The target was a LAGLIDADG homing endonuclease domain-containing protein from Leptosphaeria maculans.

Target sequence: MDAEGCFFVKSLYNKNNELRFVLGCQITQHSRDSLVMHKICSFFNCGRVEVSRMIYDNYVVTKLPDINKIIIPFFTKYPIRGSKRKEFECWVDVAKLMSSKAHLTKEGSEKILQTKLQMNTFRKEDGNN

Starting nanobody, numbered sequentially along the chain: QVQLQESGGGLVQAGGSLRLSCAASGSIDDGTTMGWYRQAPGKQRELVAVILGKVTLYADSVKGRFTISRDNAKNTVYLQMDSLRPEDTAVYYCNADDDEYPFRDYWGQGTQVTVSS

Predicted complex (target, then binder):
Amino acid sequence: MDAEGCFFVKSLYNKNNELRFVLGCQITQHSRDSLVMHKICSFFNCGRVEVSRMIYDNYVVTKLPDINKIIIPFFTKYPIRGSKRKEFECWVDVAKLMSSKAHLTKEGSEKILQTKLQMNTFRKEDGNN
Amino acid sequence: QVQLQESGGGLVQAGGSLRLSCAASGSIDDGTTMGWYRQAPGKQRELVAVILGKVTLYADSVKGRFTISRDNAKNTVYLQMDSLRPEDTAVYYCNADDDEYPFRDYWGQGTQVTVSS
Repeated sequence: MDAEGCFFVKSLYNKNNELRFVLGCQITQHSRDSLVMHKICSFFNCGRVEVSRMIYDNYVVTKLPDINKIIIPFFTKYPIRGSKRKEFECWVDVAKLMSSKAHLTKEGSEKILQTKLQMNTFRKEDGNN
Repeated sequence: QVQLQESGGGLVQAGGSLRLSCAASGSIDDGTTMGWYRQAPGKQRELVAVILGKVTLYADSVKGRFTISRDNAKNTVYLQMDSLRPEDTAVYYCNADDDEYPFRDYWGQGTQVTVSS
């Protein structure tokens, strides 16, 4: 399996009825290429490498300052194409909402959830199965 | 790995009601984001309703007419659709987030809802 990249918003709902979010991006590659992931981490000077299922390495960035200062500017300069571009734009909107502390209010949290769920529509829009 | 199966669609006159069901093959709980989407011919798929724990959200076009609910014991999510209008005509799809892989989600095959005037 070759390298795979994604932008994600993870919504978390705990037993105390608190809605929380993790904004992140991830690149996944087979572990035989693990040096590439560490080079990516050094290049951006942020993020971390995690091992998944003993055969995949994941480069993961979840800190909002790193997303705003490093990741978003990089992909603004080197634009993503296709349906991934629409997903990226929604992802950037979530970063803006979280930067303005919208996630600390009910209305803002609902807006973030709605924006995250709009990303799902772009995946199905391509007519897959 | 979750499989979703919608049911309950059909033909109904304007002003009528339908209840859609989405049965899941794997366990779902309050931490799983579940939603209903719809797609009319020639239009983009749009969010209709979402449920995550006690949080529910609705598209403005259906607010007050549609109600999403969850029965975790039956692994089923429902969409109660009241006061149906011809513009509600679409294929309705159920969606669930993946708990482990945040870039994955699961879709059902869809159920047709047709509202005649």

Every structure and outcome here was predicted by a model, and none was tested in an experiment.

The first step mutated the nanobody's leucine 57 to asparagine, in CDR2, and the modelled interaction got much weaker. Leu57 had rested against Glu110 and Leu113 on a target helix. With asparagine there, the model could not settle on a placement for the binder. A polar amide was probably a poor substitute for leucine against that partly greasy surface.

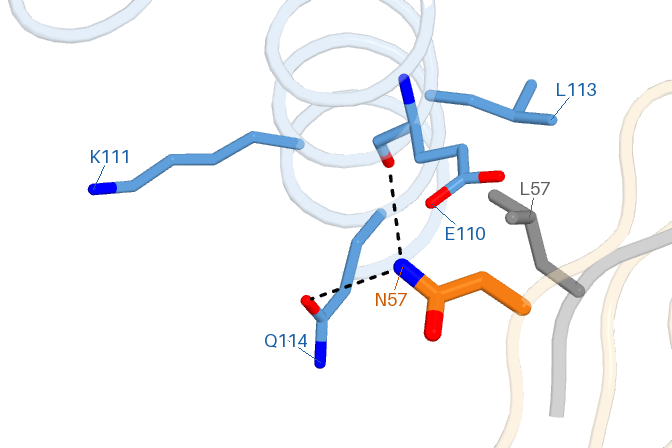
Leucine 57 to asparagine, with the old side chain in gray, the new one in orange, and target residues Glu110, Lys111, Leu113 and Gln114 in blue. Each close-up shows one of several predicted models, with close polar atoms joined by dashes; only those that persist from model to model count as bonds in the text.

The second step took phenylalanine 103 to leucine, in CDR3. It scored below the incumbent, the best design so far, which was still the starting nanobody. The ring had lain against the target's Cys6, and the mutant gave no reliable pose. The smaller leucine may have covered that strand less well.

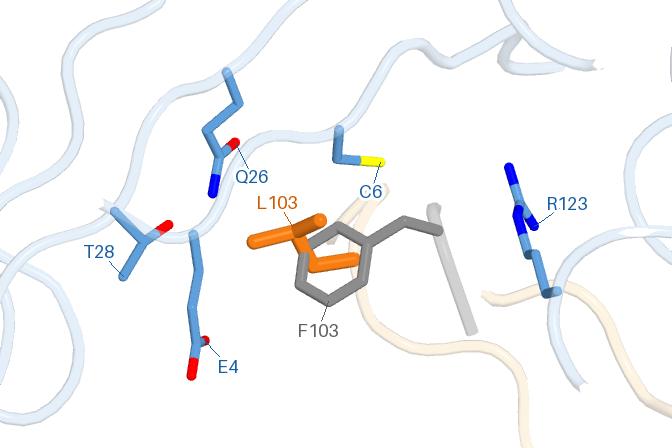
Phenylalanine 103 to leucine, near target residues Glu4, Cys6, Gln26 and Arg123.

Next came aspartate 99 to leucine, also in CDR3, and computed binding went down. Asp99 had only grazed the target's Lys10, and the mutant's placement was uncertain, so the contacts explained little. Losing a negative charge near a lysine was one possible cost.

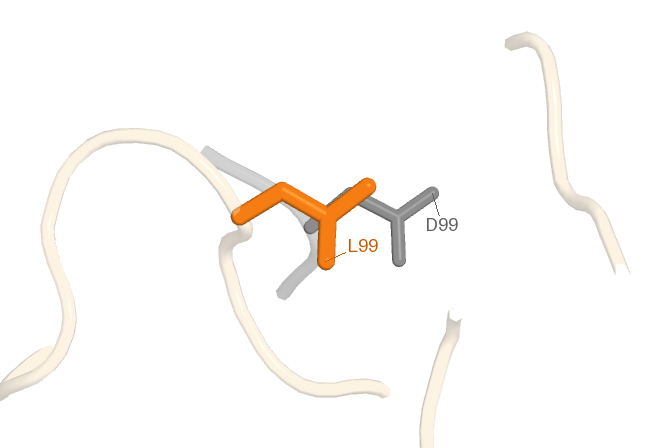
Aspartate 99 to leucine, with no target residue close enough to be drawn.

Step four changed leucine 57 to serine, which weakened the modelled interaction. Leucine's contacts with the target's Glu110 and Leu113 gave way to a complex that could not be modelled with confidence. Serine cost less than asparagine had, but both results suggested that this spot needed nonpolar bulk.

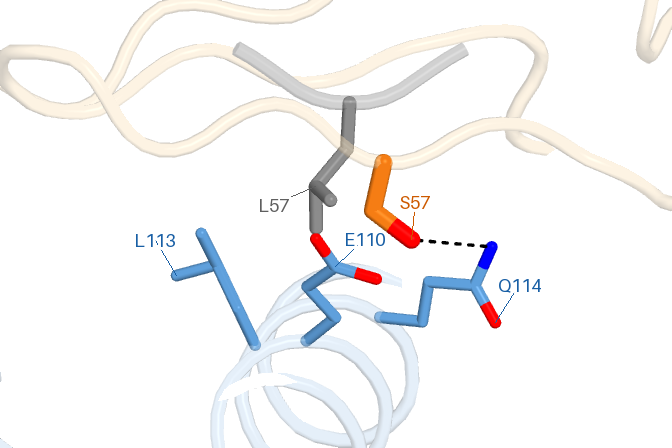
Leucine 57 to serine, beside target residues Glu110, Leu113 and Gln114.

Step five combined leucine 57 to arginine with aspartate 97 to glutamate, in CDR3. The pair scored below the incumbent. Arginine could in principle have paired with the target's Glu110, and glutamate kept the charge with which Asp97 had formed a salt bridge to the target's Lys116. No dependable pose emerged to support either idea, however, and the loss could not be assigned to one mutation.

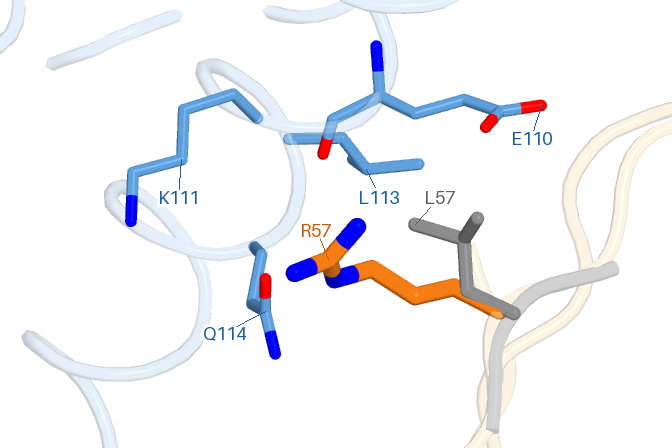
Leucine 57 to arginine, laid onto the earlier design's pose beside target residues Glu110, Lys111, Leu113 and Gln114.

When step six mutated proline 102 to valine, in CDR3, computed binding went down sharply. Pro102 had sat against the target's Phe8, whereas the valine mutant could not be placed reliably. Since valine is also nonpolar, greasiness alone seemed insufficient. Proline's ring shape, or its restraint of the backbone, may have mattered.

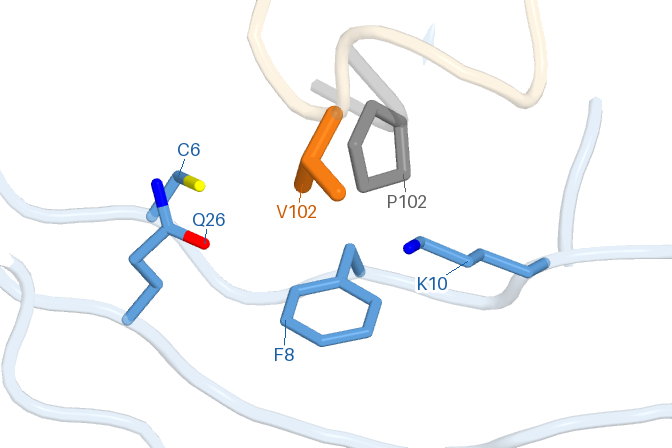
Proline 102 to valine, with target residues Cys6, Phe8, Lys10 and Gln26.

Step seven, proline 102 to glycine, scored far below the incumbent. Again the pose was unresolved. Glycine offered no side chain to the target's Phe8 and would have loosened the loop, consistent with a role for proline in both packing and shape.

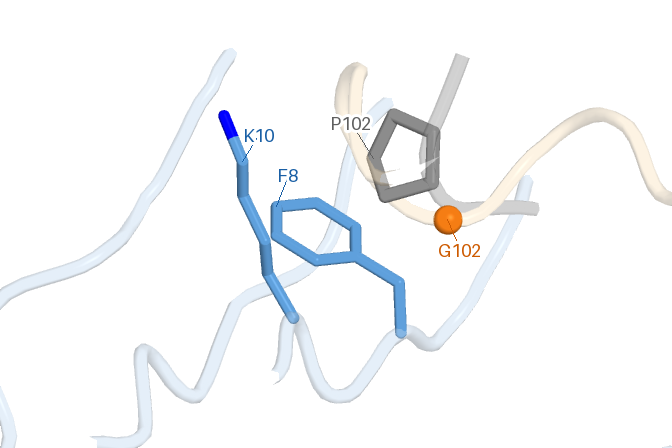
Proline 102 to glycine, with target residues Phe8 and Lys10.

Step eight paired glycine 31 to alanine, in CDR1, with valine 55 to isoleucine, in CDR2, and the modelled interaction got stronger. Gly31 had only brushed the target's Tyr13; Ala31 leaned on that ring and made a backbone hydrogen bond to the target's Ser11. Val55 had scarcely reached Tyr13 and Leu113, while isoleucine, one carbon larger, nestled against the target's Phe21, Ser109, Glu110 and Leu113, spanning strand and helix.

The pose also shifted. The binder's Asp30 gained a hydrogen bond to Tyr13, and its Leu52 met Ser11 and Phe21, while its framework Tyr37 lost its contacts with the target's Leu117, Asn120 and Thr121. Fuller nonpolar packing plausibly drove the gain, though this step could not divide the credit. Both mutations were carried forward in the new incumbent.

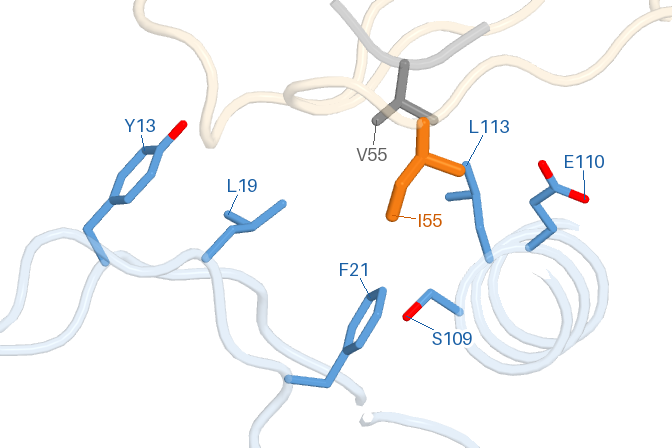
Valine 55 to isoleucine, among target residues Tyr13, Leu19, Phe21, Ser109, Glu110 and Leu113.

Step nine made two CDR3 mutations, glutamate 100 to aspartate and arginine 104 to histidine. Computed binding stayed about level, and neither was kept. The shorter Asp100 gave up packing against the target's Lys10 but preserved the salt bridge to it. Arg104 had merely skimmed the target's Asn129, and histidine found no lasting partner. The charge pair may have been the part that counted.

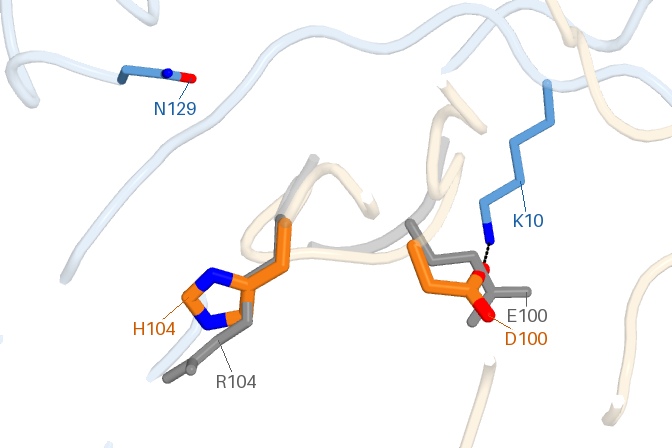
Glutamate 100 to aspartate and arginine 104 to histidine, with target residues Lys10 and Asn129.

In step ten, phenylalanine 103 to tyrosine scored below the incumbent. Both rings lay against the target's Cys6, Phe8 and Arg123, but the binder's Glu100 and Tyr101 lost their packing against Lys10 and Cys6, respectively. Accommodating the added hydroxyl may have disturbed the rest of the loop.

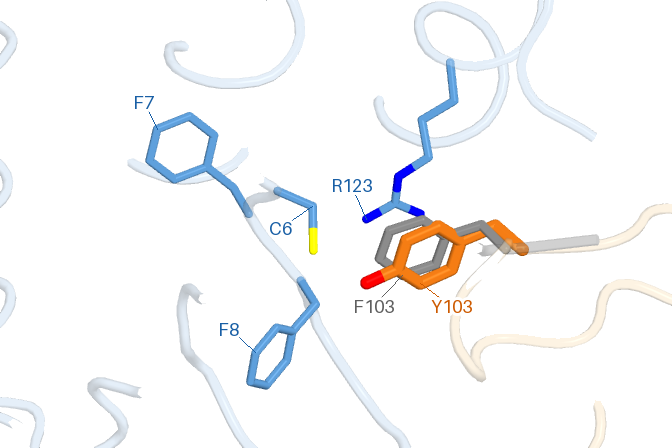
Phenylalanine 103 to tyrosine, with target residues Cys6, Phe7, Phe8 and Arg123.

Step eleven changed aspartate 105 to valine, in CDR3, and computed binding went up. In the incumbent, Asp105 had formed a salt bridge with the target's Lys124; valine instead rested against the neighbouring Glu125. Exposed salt bridges often contribute little, and removing a negative charge near that glutamate may have helped. Val105 joined the incumbent.

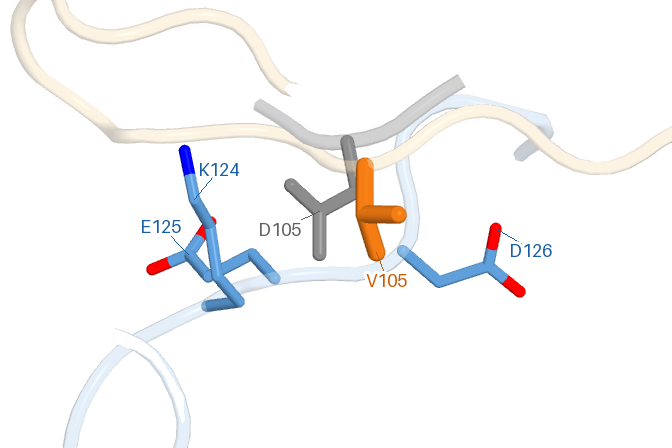
Aspartate 105 to valine, beside target residues Lys124, Glu125 and Asp126.

Aspartate 98 to tyrosine, the twelfth step, scored about even with the incumbent and was not retained. Neither side chain held a steady contact from this CDR3 position, yet the pose moved. The binder's Thr33 and Tyr37 picked up contacts around the target's Leu117 and Thr121, while its Asp30 and Ala31 lost contacts with the target's Tyr13. These changes apparently cancelled out.

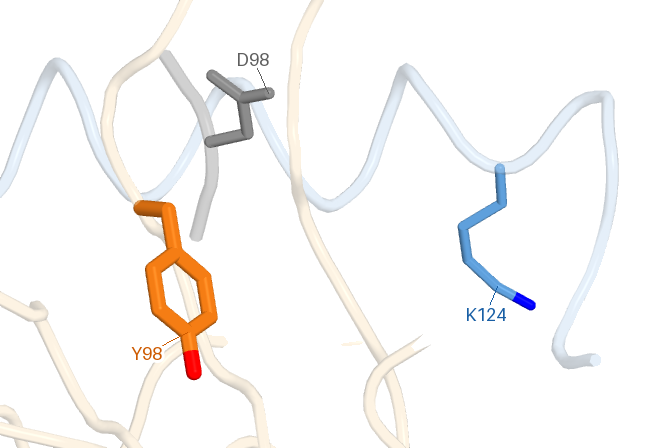
Aspartate 98 to tyrosine, with target residue Lys124.

Step thirteen tried phenylalanine 103 to leucine on the current incumbent, and the modelled interaction got much weaker. Leucine still touched the target's Arg123 but no longer reached Cys6 or Phe8. Hydrogen bonds gained from the binder's Ala31 and Asp99 to the target's Ser11 did not compensate. Together with the earlier mutations here, this suggested a site suited to a broad aromatic ring without a polar tip.

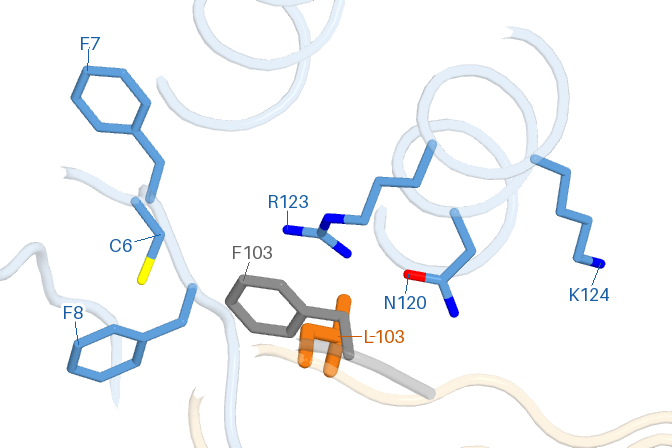
Phenylalanine 103 to leucine, with target residues including Cys6, Phe8, Asn120 and Arg123.

With step fourteen, isoleucine 55 to valine, computed binding went down. Valine touched the target's Tyr13 in place of Phe21, Ser109, Glu110 and Leu113. The pose shifted, restoring the helix contacts of the binder's Tyr37 while Asp30 and Ala31 lost their hold on Tyr13. Because Ala31 remained, this reversal isolated a contribution from Ile55, probably through its longer reach between strand and helix.

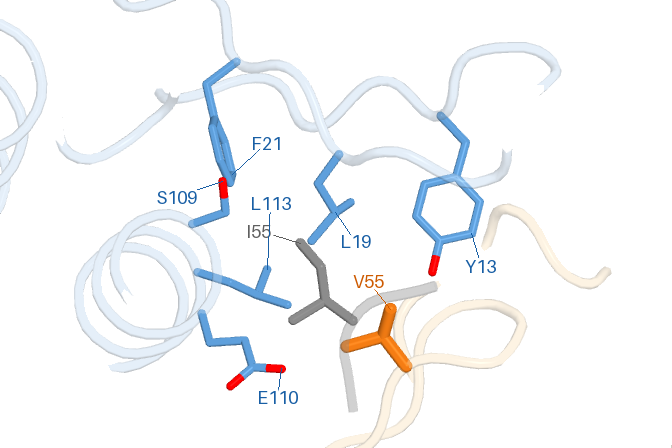
Isoleucine 55 to valine, among target residues Tyr13, Leu19, Phe21, Ser109, Glu110 and Leu113.

Step fifteen mutated aspartate 97 to glutamine, which scored above the incumbent and was kept. By then Asp97 no longer made its original salt bridge and only lightly met the target's Leu117 and Asn120. Gln97 formed a hydrogen bond to Asn120, and the binder's Val50 gained contact with the target's Leu113. A longer, neutral amide, able to donate as well as accept hydrogen bonds, seemed to suit this helix better.

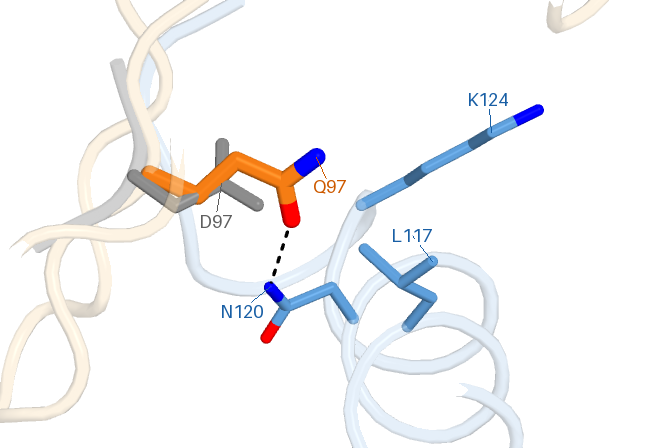
Aspartate 97 to glutamine, with target residues Leu117, Asn120 and Lys124.

The best design overall carried Ala31, Ile55, Gln97 and Val105. Its computed binding was far above that of the start, although its interface was predicted with only moderate confidence.

Final sequence: QVQLQESGGGLVQAGGSLRLSCAASGSIDDATTMGWYRQAPGKQRELVAVILGKITLYADSVKGRFTISRDNAKNTVYLQMDSLRPEDTAVYYCNAQDDEYPFRVYWGQGTQVTVSS

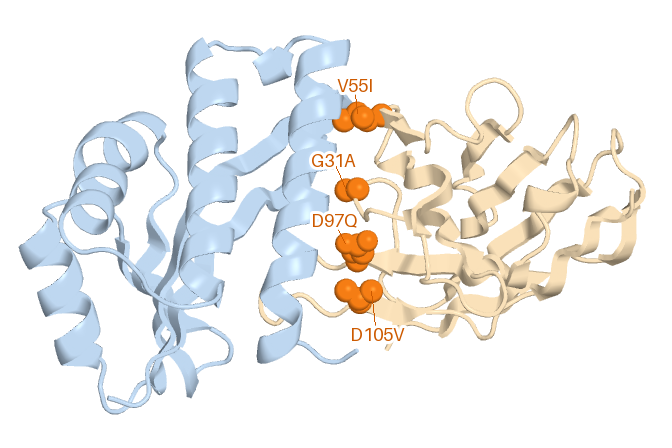
The whole final complex, with the target in pale blue, the binder in pale orange, and the side chains that differ from the start as orange spheres.

So what did this target want from a binder? The predictions favored a nonpolar CDR2 face, with Val50, Leu52, Ile55 and Leu57 gathered around the target's Leu113, and Leu52 and Ile55 reaching its Phe21. Beside that face, the binder's Asp30 and Ala31 engaged the target's Tyr13, although alanine's own contribution was never isolated.

In CDR3, they favored phenylalanine at 103 against the target's Cys6, Phe8 and Arg123, proline at 102, glutamine at 97 for the target's Asn120, and valine over aspartate at 105. Acidic side chains at 99 and 100 paired with the target's Lys116 and Lys10, while Tyr101 met its Glu4 and Cys6.

The changes to avoid, by the same predictions, were polar residues at 57, shortening Ile55 to valine, leucine at 99, valine or glycine at 102, and leucine or tyrosine at 103.